The target is the sulfurtransferase TusD.

Target sequence: MSSLSYCLLVTGPAYGTQQASSAYQFAQALITMGHKLNTVFFYREGVYNGNQLTSPASDEFDLVSAWQMMATEHRFSMHICIAAALRRGVIDAQQASELNLPVANLAEGFELSGLGTLAEAMLICDRVVQF

Starting binder sequence: RDIYKDMKRQFPDIPITSTRDGDVYTLRIKAKSRQRAYDFLDAFLESNLDDIIFLGIIRDGYNHTIIYRFLN

Folding the sequences together gives this model.
Amino acid sequence: MSSLSYCLLVTGPAYGTQQASSAYQFAQALITMGHKLNTVFFYREGVYNGNQLTSPASDEFDLVSAWQMMATEHRFSMHICIAAALRRGVIDAQQASELNLPVANLAEGFELSGLGTLAEAMLICDRVVQF
Amino acid sequence: RDIYKDMKRQFPDIPITSTRDGDVYTLRIKAKSRQRAYDFLDAFLESNLDDIIFLGIIRDGYNHTIIYRFLN
């Protein structure tokens, strides 16, 4: 069987549930098996995976940093639903400026996007899996 | 909560089937072009993503198999 392309839809936060950590482990596994990870799209509470103002305890896995490192190494895209992000206080520099807010907290490597980006990923990827 | 009827009303030109096994629904579409597949998927997401747990999608050209269940 040839290589497949994947999009992951992540709806759970970086901490407090197993959803995002399961997605991260699934991403590692599919890449190790020779498949391609095209896009990870974060929706609802998943937007918190892109919050750089997270300070995990010393014995906790730093999932935000882990996403950044994996995406850099394996060159996949990370998109966060802009409406869900803004509603939950995850903000890039452009939105902070436009909304006259004092701080931006979007971690490097994540990009705010609309649901059209997820639709595009569904159009081109062989598989889409939600966490 | 009738995603099939809503999507069929919006896209009468796209062959759509829906099957159910317990609480799991499988929606299959056969779009004739990239643009029509995109239009369907974009509308599906905008209307339904907040109401469902998306179990997966399988793509074969412009044909899509969408597997989901409703949020409790």
């Amino acid at each position: 069987m040839s290589s497949l392309s994947y999009c992951l839809l992540v709806t759970g936060p970086a901490y407090g549930t197993q959803q995002a950590s399961s997605a991260y482990q699934f991403a590692q596994a599919l890449i190790t098996m020779g498949h391609k990870l095209n896009t990870v799209f974060f929706y609802r509470e998943g937007v918190y995976n892109g919050n750089q103002l997270t300070s995990p305890a010393s014995d906790e896995f730093d999932l935000v940093s882990a996403w950044q490192m994996m995406a850099t190494e394996h060159r996949f895209s990370m998109h966060i639903c802009i409406a869900a992000a803004l509603r939950r206080g995850v903000i890039d520099a452009q939105q902070a400026s436009e909304l006259n807010l004092p701080v931006a907290n979007l971690a490097e490597g994540f990009e705010l996007s609309g649901l059209g980006t997820l639709a595009e990923a569904m159009l081109i990827c062989d598989r889409v899996v939600q966490f | 909560r009738d995603i099939y009827k809503d999507m069929k009303r919006q896209f009468p030109d796209i062959p759509i089937t829906s099957t159910r096994d317990g609480d799991v629904y499988t929606l299959r579409i056969k779009a004739k072009s990239r643009q029509r597949a995109y239009d369907f998927l974009d509308a599906f997401l905008e209307s339904n993503l907040d109401d469902i747990i998306f179990l997966g999608i399988i793509r074969d050209g412009y044909n899509h198999t969408i597997i989901y269940r409703f949020l409790n």

All structures and binding effects described here are computed, and none has been measured.

What Arg20Lys does in the first design, basically, is leave predicted binding as it was. Binder position 20 lies on the first strand, where neither arginine nor lysine makes a lasting contact with the target. The starting sequence remains the incumbent, the best design so far and the one on which each new edit is made.

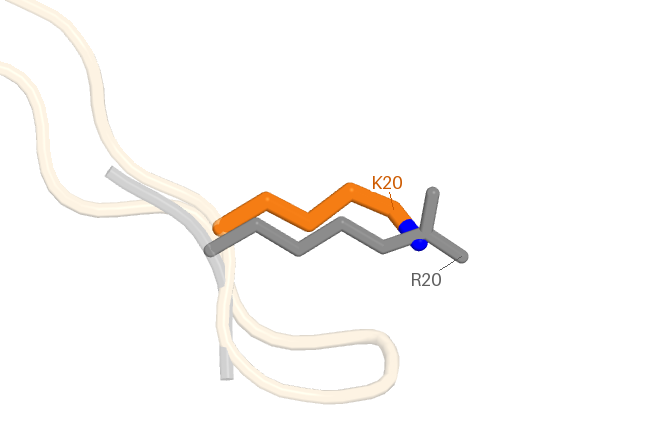
Arg20Lys, with the old side chain gray and the new one orange; target residues, blue in close-ups, are too distant to be drawn here. In every panel, a dashed line is a polar contact in that particular model; some don't hold up in repeat predictions, and the text doesn't count them.

The Asp50Leu variant is predicted to bind less tightly than the incumbent. Asp50, on the binder's second helix, rests against target Tyr43 and forms a hydrogen bond with it. Leucine still touches the tyrosine, but its hydrocarbon side chain cannot make that bond, which probably accounts for the loss.

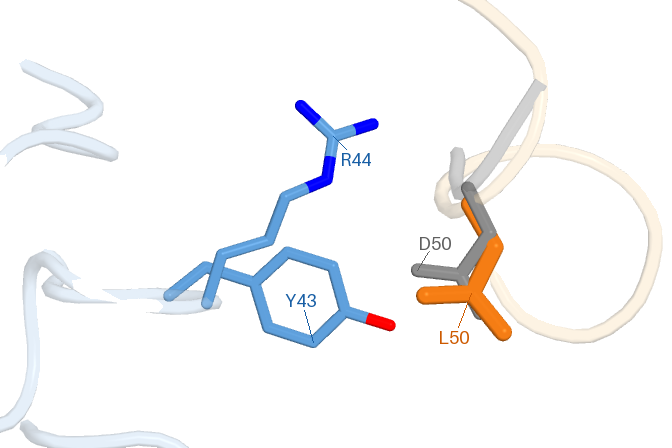
Asp50Leu beside target Tyr43 and Arg44.

Carrying Leu71Glu, the binder forms a modelled interaction about as strong as the incumbent's. Leu71 sits in a binder loop and only grazes target Arg44, whereas glutamate forms a salt bridge with it. The attraction may merely repay the cost of drawing both charges away from water, and the edit is not kept.

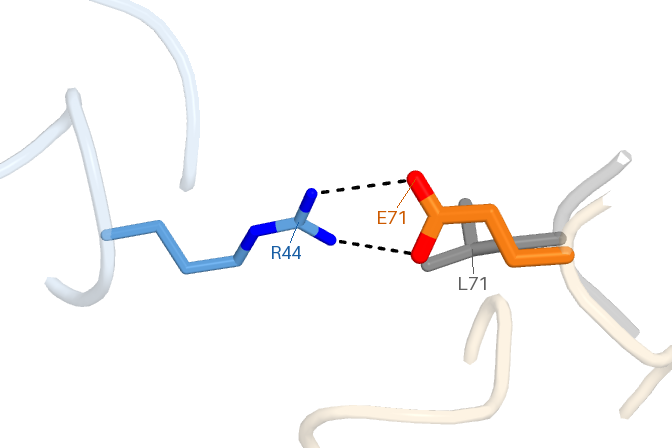
Leu71Glu beside target Arg44.

Introducing Leu45Ile leaves the computed affinity essentially unchanged. From the binder's second helix, Leu45 nestles against target Leu118, Ala119 and Met122. Isoleucine keeps these partners and adds target Leu115, while binder Arg59 loses its packing against target Leu123. This nonpolar patch appears to accept either isomer, and leucine stays.

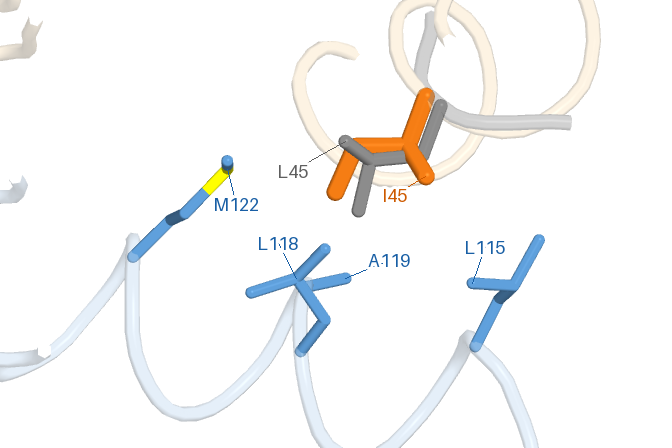
Leu45Ile with target Leu115, Leu118, Ala119 and Met122.

Engineered into the incumbent, Leu45Asp greatly loosens predicted binding. The variant cannot be placed on the target with confidence, so its contacts are unknown. A likely cause is that a short, charged side chain cannot cover target Leu118, Ala119 and Met122 as leucine does, and finds no partner there for its charge.

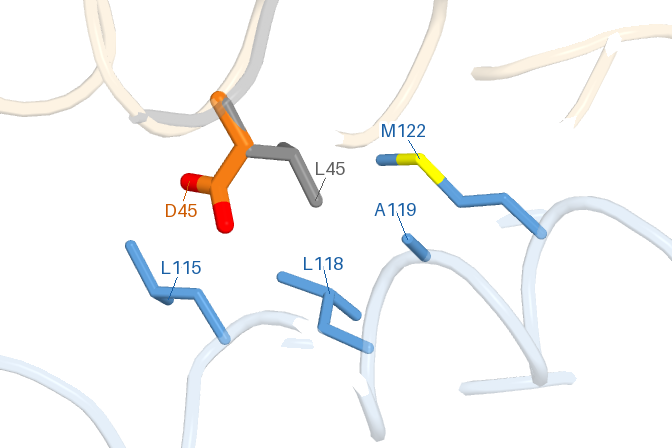
Leu45Asp laid onto the earlier design's pose, with target Leu115, Leu118, Ala119 and Met122.

Ile53Thr improves predicted binding, and this design becomes the incumbent. On the binder's third strand, both the old and new residues only brush target Gln130. Elsewhere, binder Leu49 gains contact with target Leu115, and binder Phe54 loses contact with target Met122 and Val128. These shifts do not clearly explain the gain.

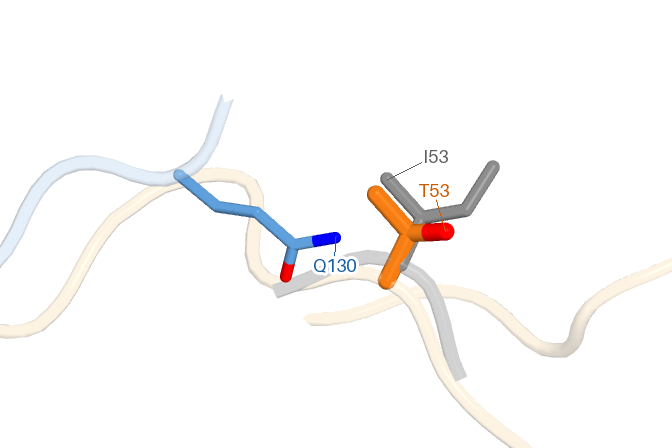
Ile53Thr near target Gln130.

What Ile58Ala does is reduce predicted binding. Ile58, also on the binder's third strand, lies against target Arg127. Alanine keeps that contact, but presumably covers less of the long arginine side chain. Binder Tyr38 also loses touch with target Leu123, and a backbone hydrogen bond between binder Leu49 and target Arg44 disappears.

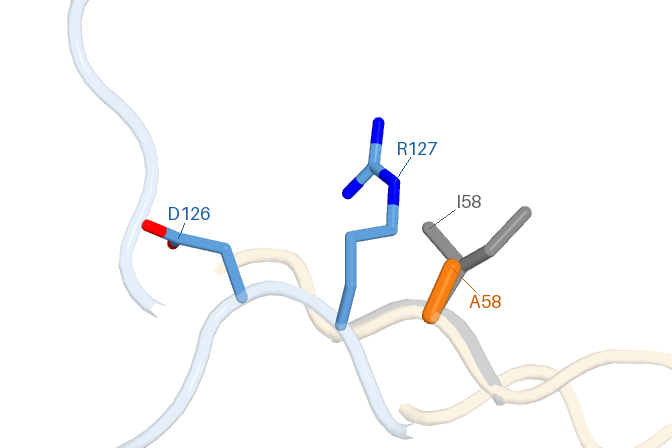
Ile58Ala with target Asp126 and Arg127.

The Ile58Gln variant is expected to bind less tightly than the incumbent. Glutamine lies against target Arg127 just as isoleucine does, so the contacts alone give no reason. Taken together with alanine, the result suggests that length is not enough and that this position favors nonpolar bulk.

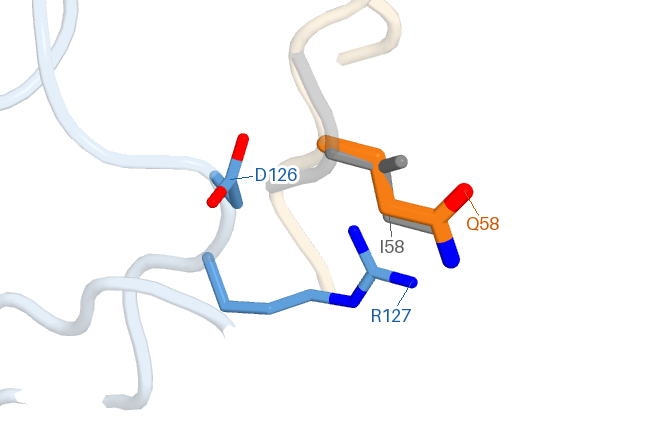
Ile58Gln with target Asp126 and Arg127.

With Asp42Leu, the binder forms a stronger modelled interaction than the incumbent does. Asp42, on the binder's second helix, hardly reaches target Leu115, Gly116 and Ala119. Leucine settles against Leu115, while binder Glu46 ceases to pack there. A hydrophobic side chain probably suits this nonpolar stretch of target helix better than a carboxylate. The new incumbent carries Asp42Leu/Ile53Thr.

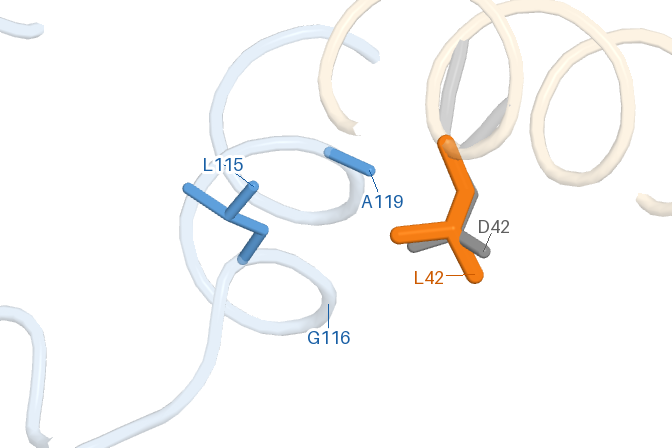
Asp42Leu with target Leu115, Gly116 and Ala119.

Introducing Arg59Asn decreases the computed affinity. From the binder's third strand, Arg59 hydrogen-bonds to the backbone of target Leu123, Ile124 and Cys125, and holds target Asp126 through both a salt bridge and a backbone-to-backbone bond. Asparagine bonds to the backbone of target Met122, Leu123 and Cys125 but loses Asp126. Among other shifts, binder Ile58 comes away from target Arg127. Arginine's reach and charge seem to be what this site rewards.

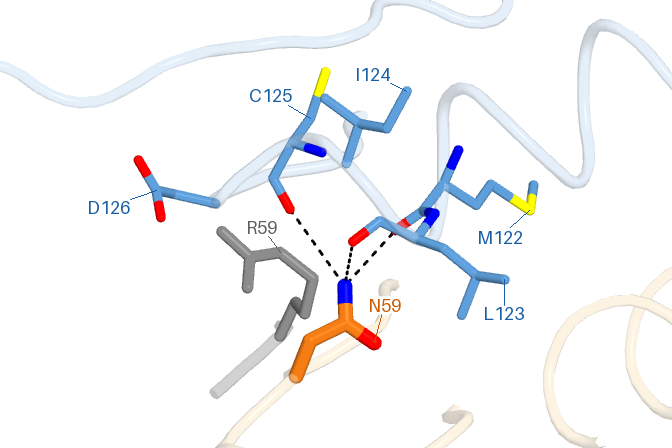
Arg59Asn with target Met122, Leu123, Ile124, Cys125 and Asp126.

Built into the incumbent, Glu46Gln preserves predicted binding. With Leu42 in place, this position on the binder's second helix only skims target Leu115, whether as acid or amide. Its charge appears to matter little, and the incumbent stands.

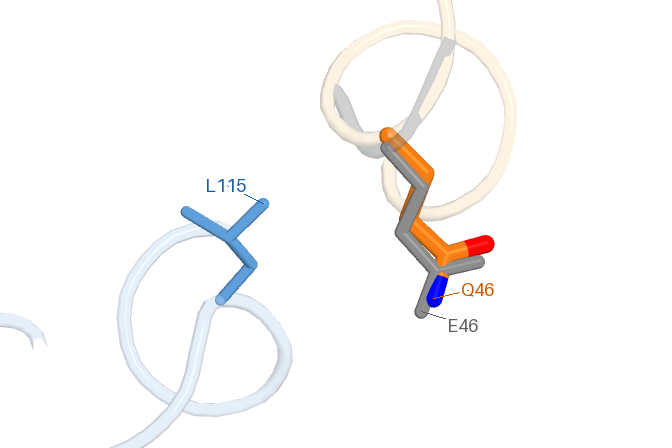
Glu46Gln near target Leu115.

Phe54Met weakens predicted binding. Phe54, on the binder's third strand, presses against target Leu9 and Gln130 and makes a backbone hydrogen bond with the latter. Methionine retains the bond but loses both packing contacts, perhaps because its slender, flexible chain fills the space less well than a ring.

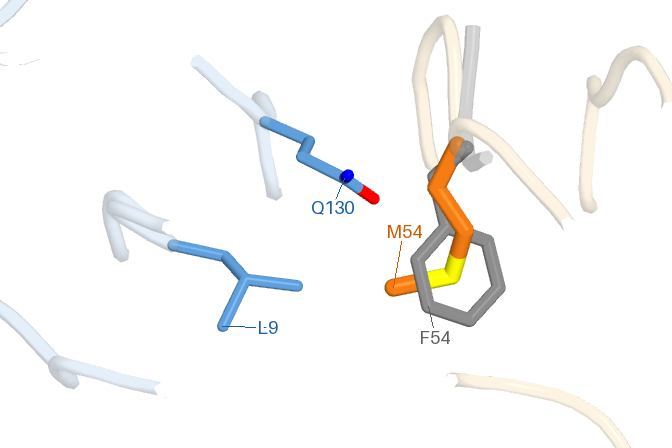
Phe54Met with target Leu9 and Gln130.

What Leu45Phe does is sharply reduce predicted binding. The ring keeps leucine's contacts with target Leu118, Ala119 and Met122 and adds target Leu115, while binder Leu41 gains target Ala119. Touching more residues need not mean fitting better. Since isoleucine reaches the same partners without penalty, the ring is probably too bulky or the wrong shape for the space between the helices.

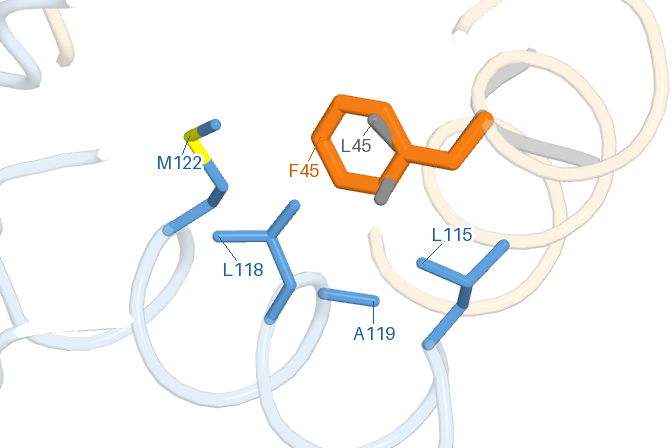
Leu45Phe with target Leu115, Leu118, Ala119 and Met122.

The Ile58Trp variant is predicted to bind about as tightly as the incumbent. Tryptophan, like isoleucine, leans on target Arg127. Its holding level where alanine and glutamine fall short supports a preference for a sizeable hydrophobic side chain. The extra bulk brings no gain, so isoleucine stays.

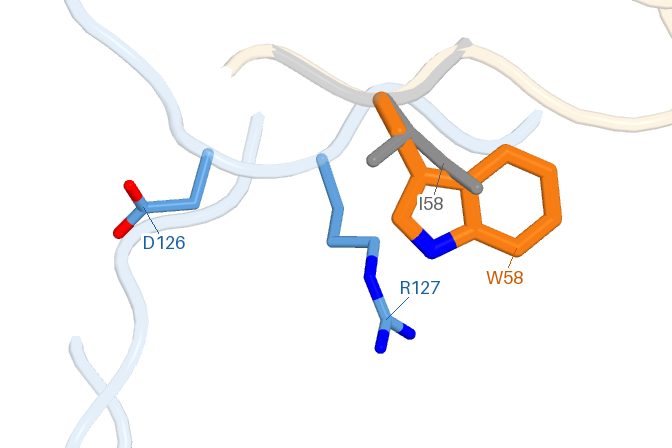
Ile58Trp with target Asp126 and Arg127.

Carrying Thr53Ser, the binder forms a modelled interaction that roughly matches the incumbent's. Serine makes a hydrogen bond to target Gln130, which threonine scarcely touches. The new bond may simply replace one to water, and threonine is retained.

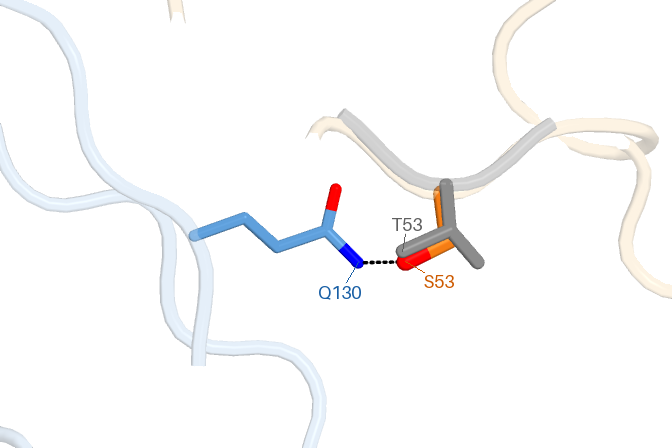
Thr53Ser near target Gln130.

Introducing Thr53Tyr leaves the computed affinity about where it was. Tyrosine rests on target Gln130 and hydrogen-bonds to its backbone, yet the incumbent stands. Threonine, serine and tyrosine differ in size but all carry a hydroxyl, so the earlier gain over isoleucine may reflect polarity more than any particular contact.

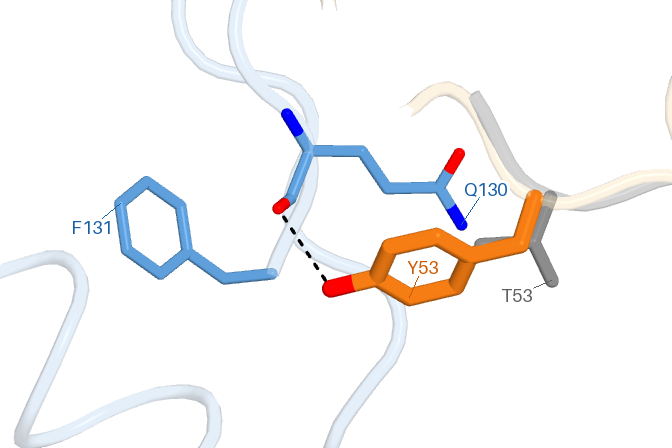
Thr53Tyr with target Gln130 and Phe131.

Engineered into the incumbent, Ile57Phe loosens predicted binding. Ile57, on the binder's third strand, fits against target Met122 and Val128 and shares a backbone-to-backbone hydrogen bond with Val128. Phenylalanine touches both residues but loses the bond. Binder His64 also loses its bond to the backbone of target Met122, and binder Arg59 no longer packs against target Asp126. The larger ring may wedge the two backbones apart.

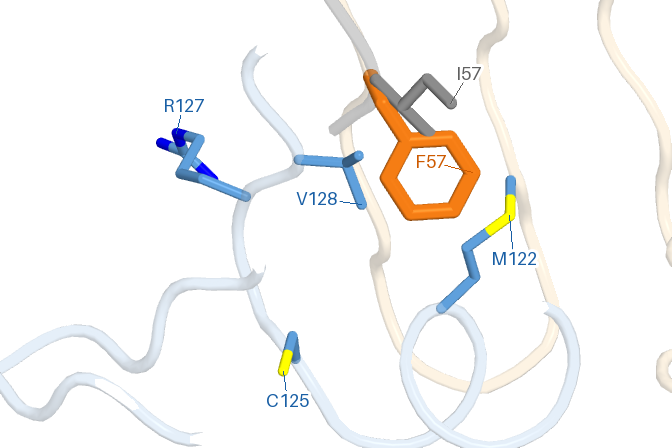
Ile57Phe with target Met122, Cys125, Arg127 and Val128.

Phe54Ile has no appreciable effect on predicted binding and is not carried forward. Isoleucine gives up target Leu9 but keeps both the packing and the backbone hydrogen bond with target Gln130. Methionine loses that packing as well and fares worse, which suggests that Gln130 is the more important partner.

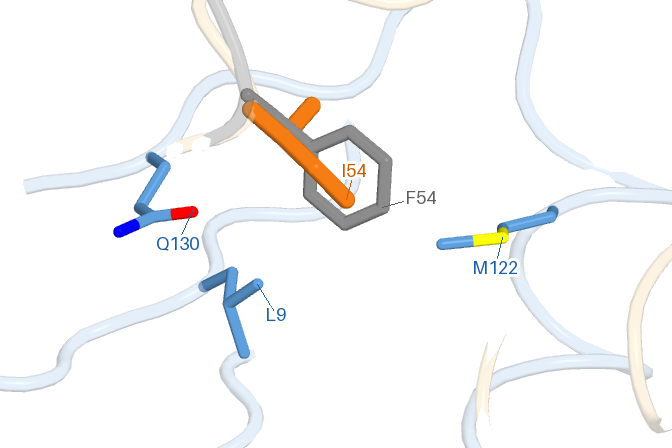
Phe54Ile with target Leu9, Met122 and Gln130.

What Arg34Phe does is lower predicted binding. At this position on the binder's second helix, both side chains lie against target Leu123, though with phenylalanine binder Arg59 stops packing against target Asp126. Losing a positive charge near target Glu120 may contribute. That is uncertain, because Arg34 forms a salt bridge with Glu120 in the starting design but not in the incumbent.

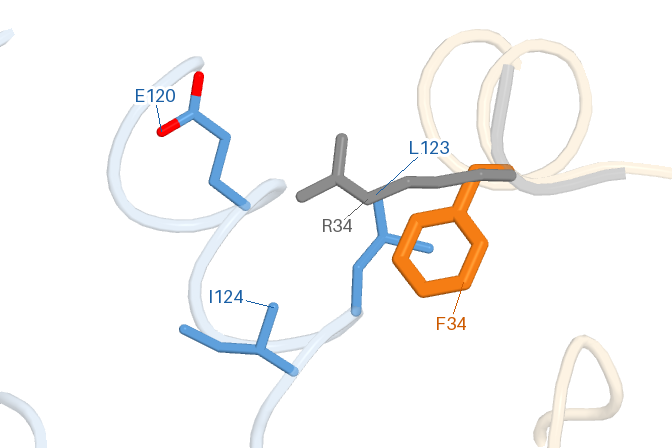
Arg34Phe with target Glu120, Leu123 and Ile124.

The best design overall carries Asp42Leu/Ile53Thr. It is predicted to bind far better than the starting binder, and its interface is modelled with confidence.

Final binder sequence: RDIYKDMKRQFPDIPITSTRDGDVYTLRIKAKSRQRAYDFLLAFLESNLDDITFLGIIRDGYNHTIIYRFLN

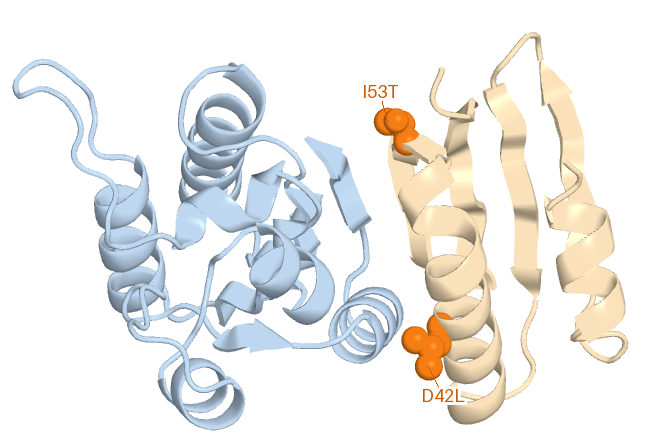
The final complex, with the target pale blue, the binder pale orange and the Asp42Leu/Ile53Thr side chains as orange spheres.

The predictions favor a binder whose second helix lays well-fitted hydrophobic side chains along the target's helical surface from Leu115 to Leu123. Binder Tyr38 and Leu41 cover part of it, position 42 prefers leucine to aspartate, and position 45 takes leucine or isoleucine. Aspartate and phenylalanine at 45 are the changes most to avoid, apparently for their charge and bulk respectively. Toward the edges of this patch, the predictions favor keeping binder Arg34, and Asp50 with its hydrogen bond to target Tyr43, over the hydrophobic replacements tried.

Along the binder's third strand, they favor a hydroxyl-bearing residue at 53, phenylalanine or isoleucine at 54 against target Gln130, and isoleucine at 57, where a ring disrupts backbone pairing with target Val128. Position 58 does best with a substantial hydrophobic side chain over target Arg127, rather than a small or polar one. Position 59 favors arginine, which reaches both the target's backbone and its Asp126. Extra polar contacts from binder positions 53 and 71 bring no predicted benefit, so the priority is close nonpolar fit that leaves the existing hydrogen bonds intact.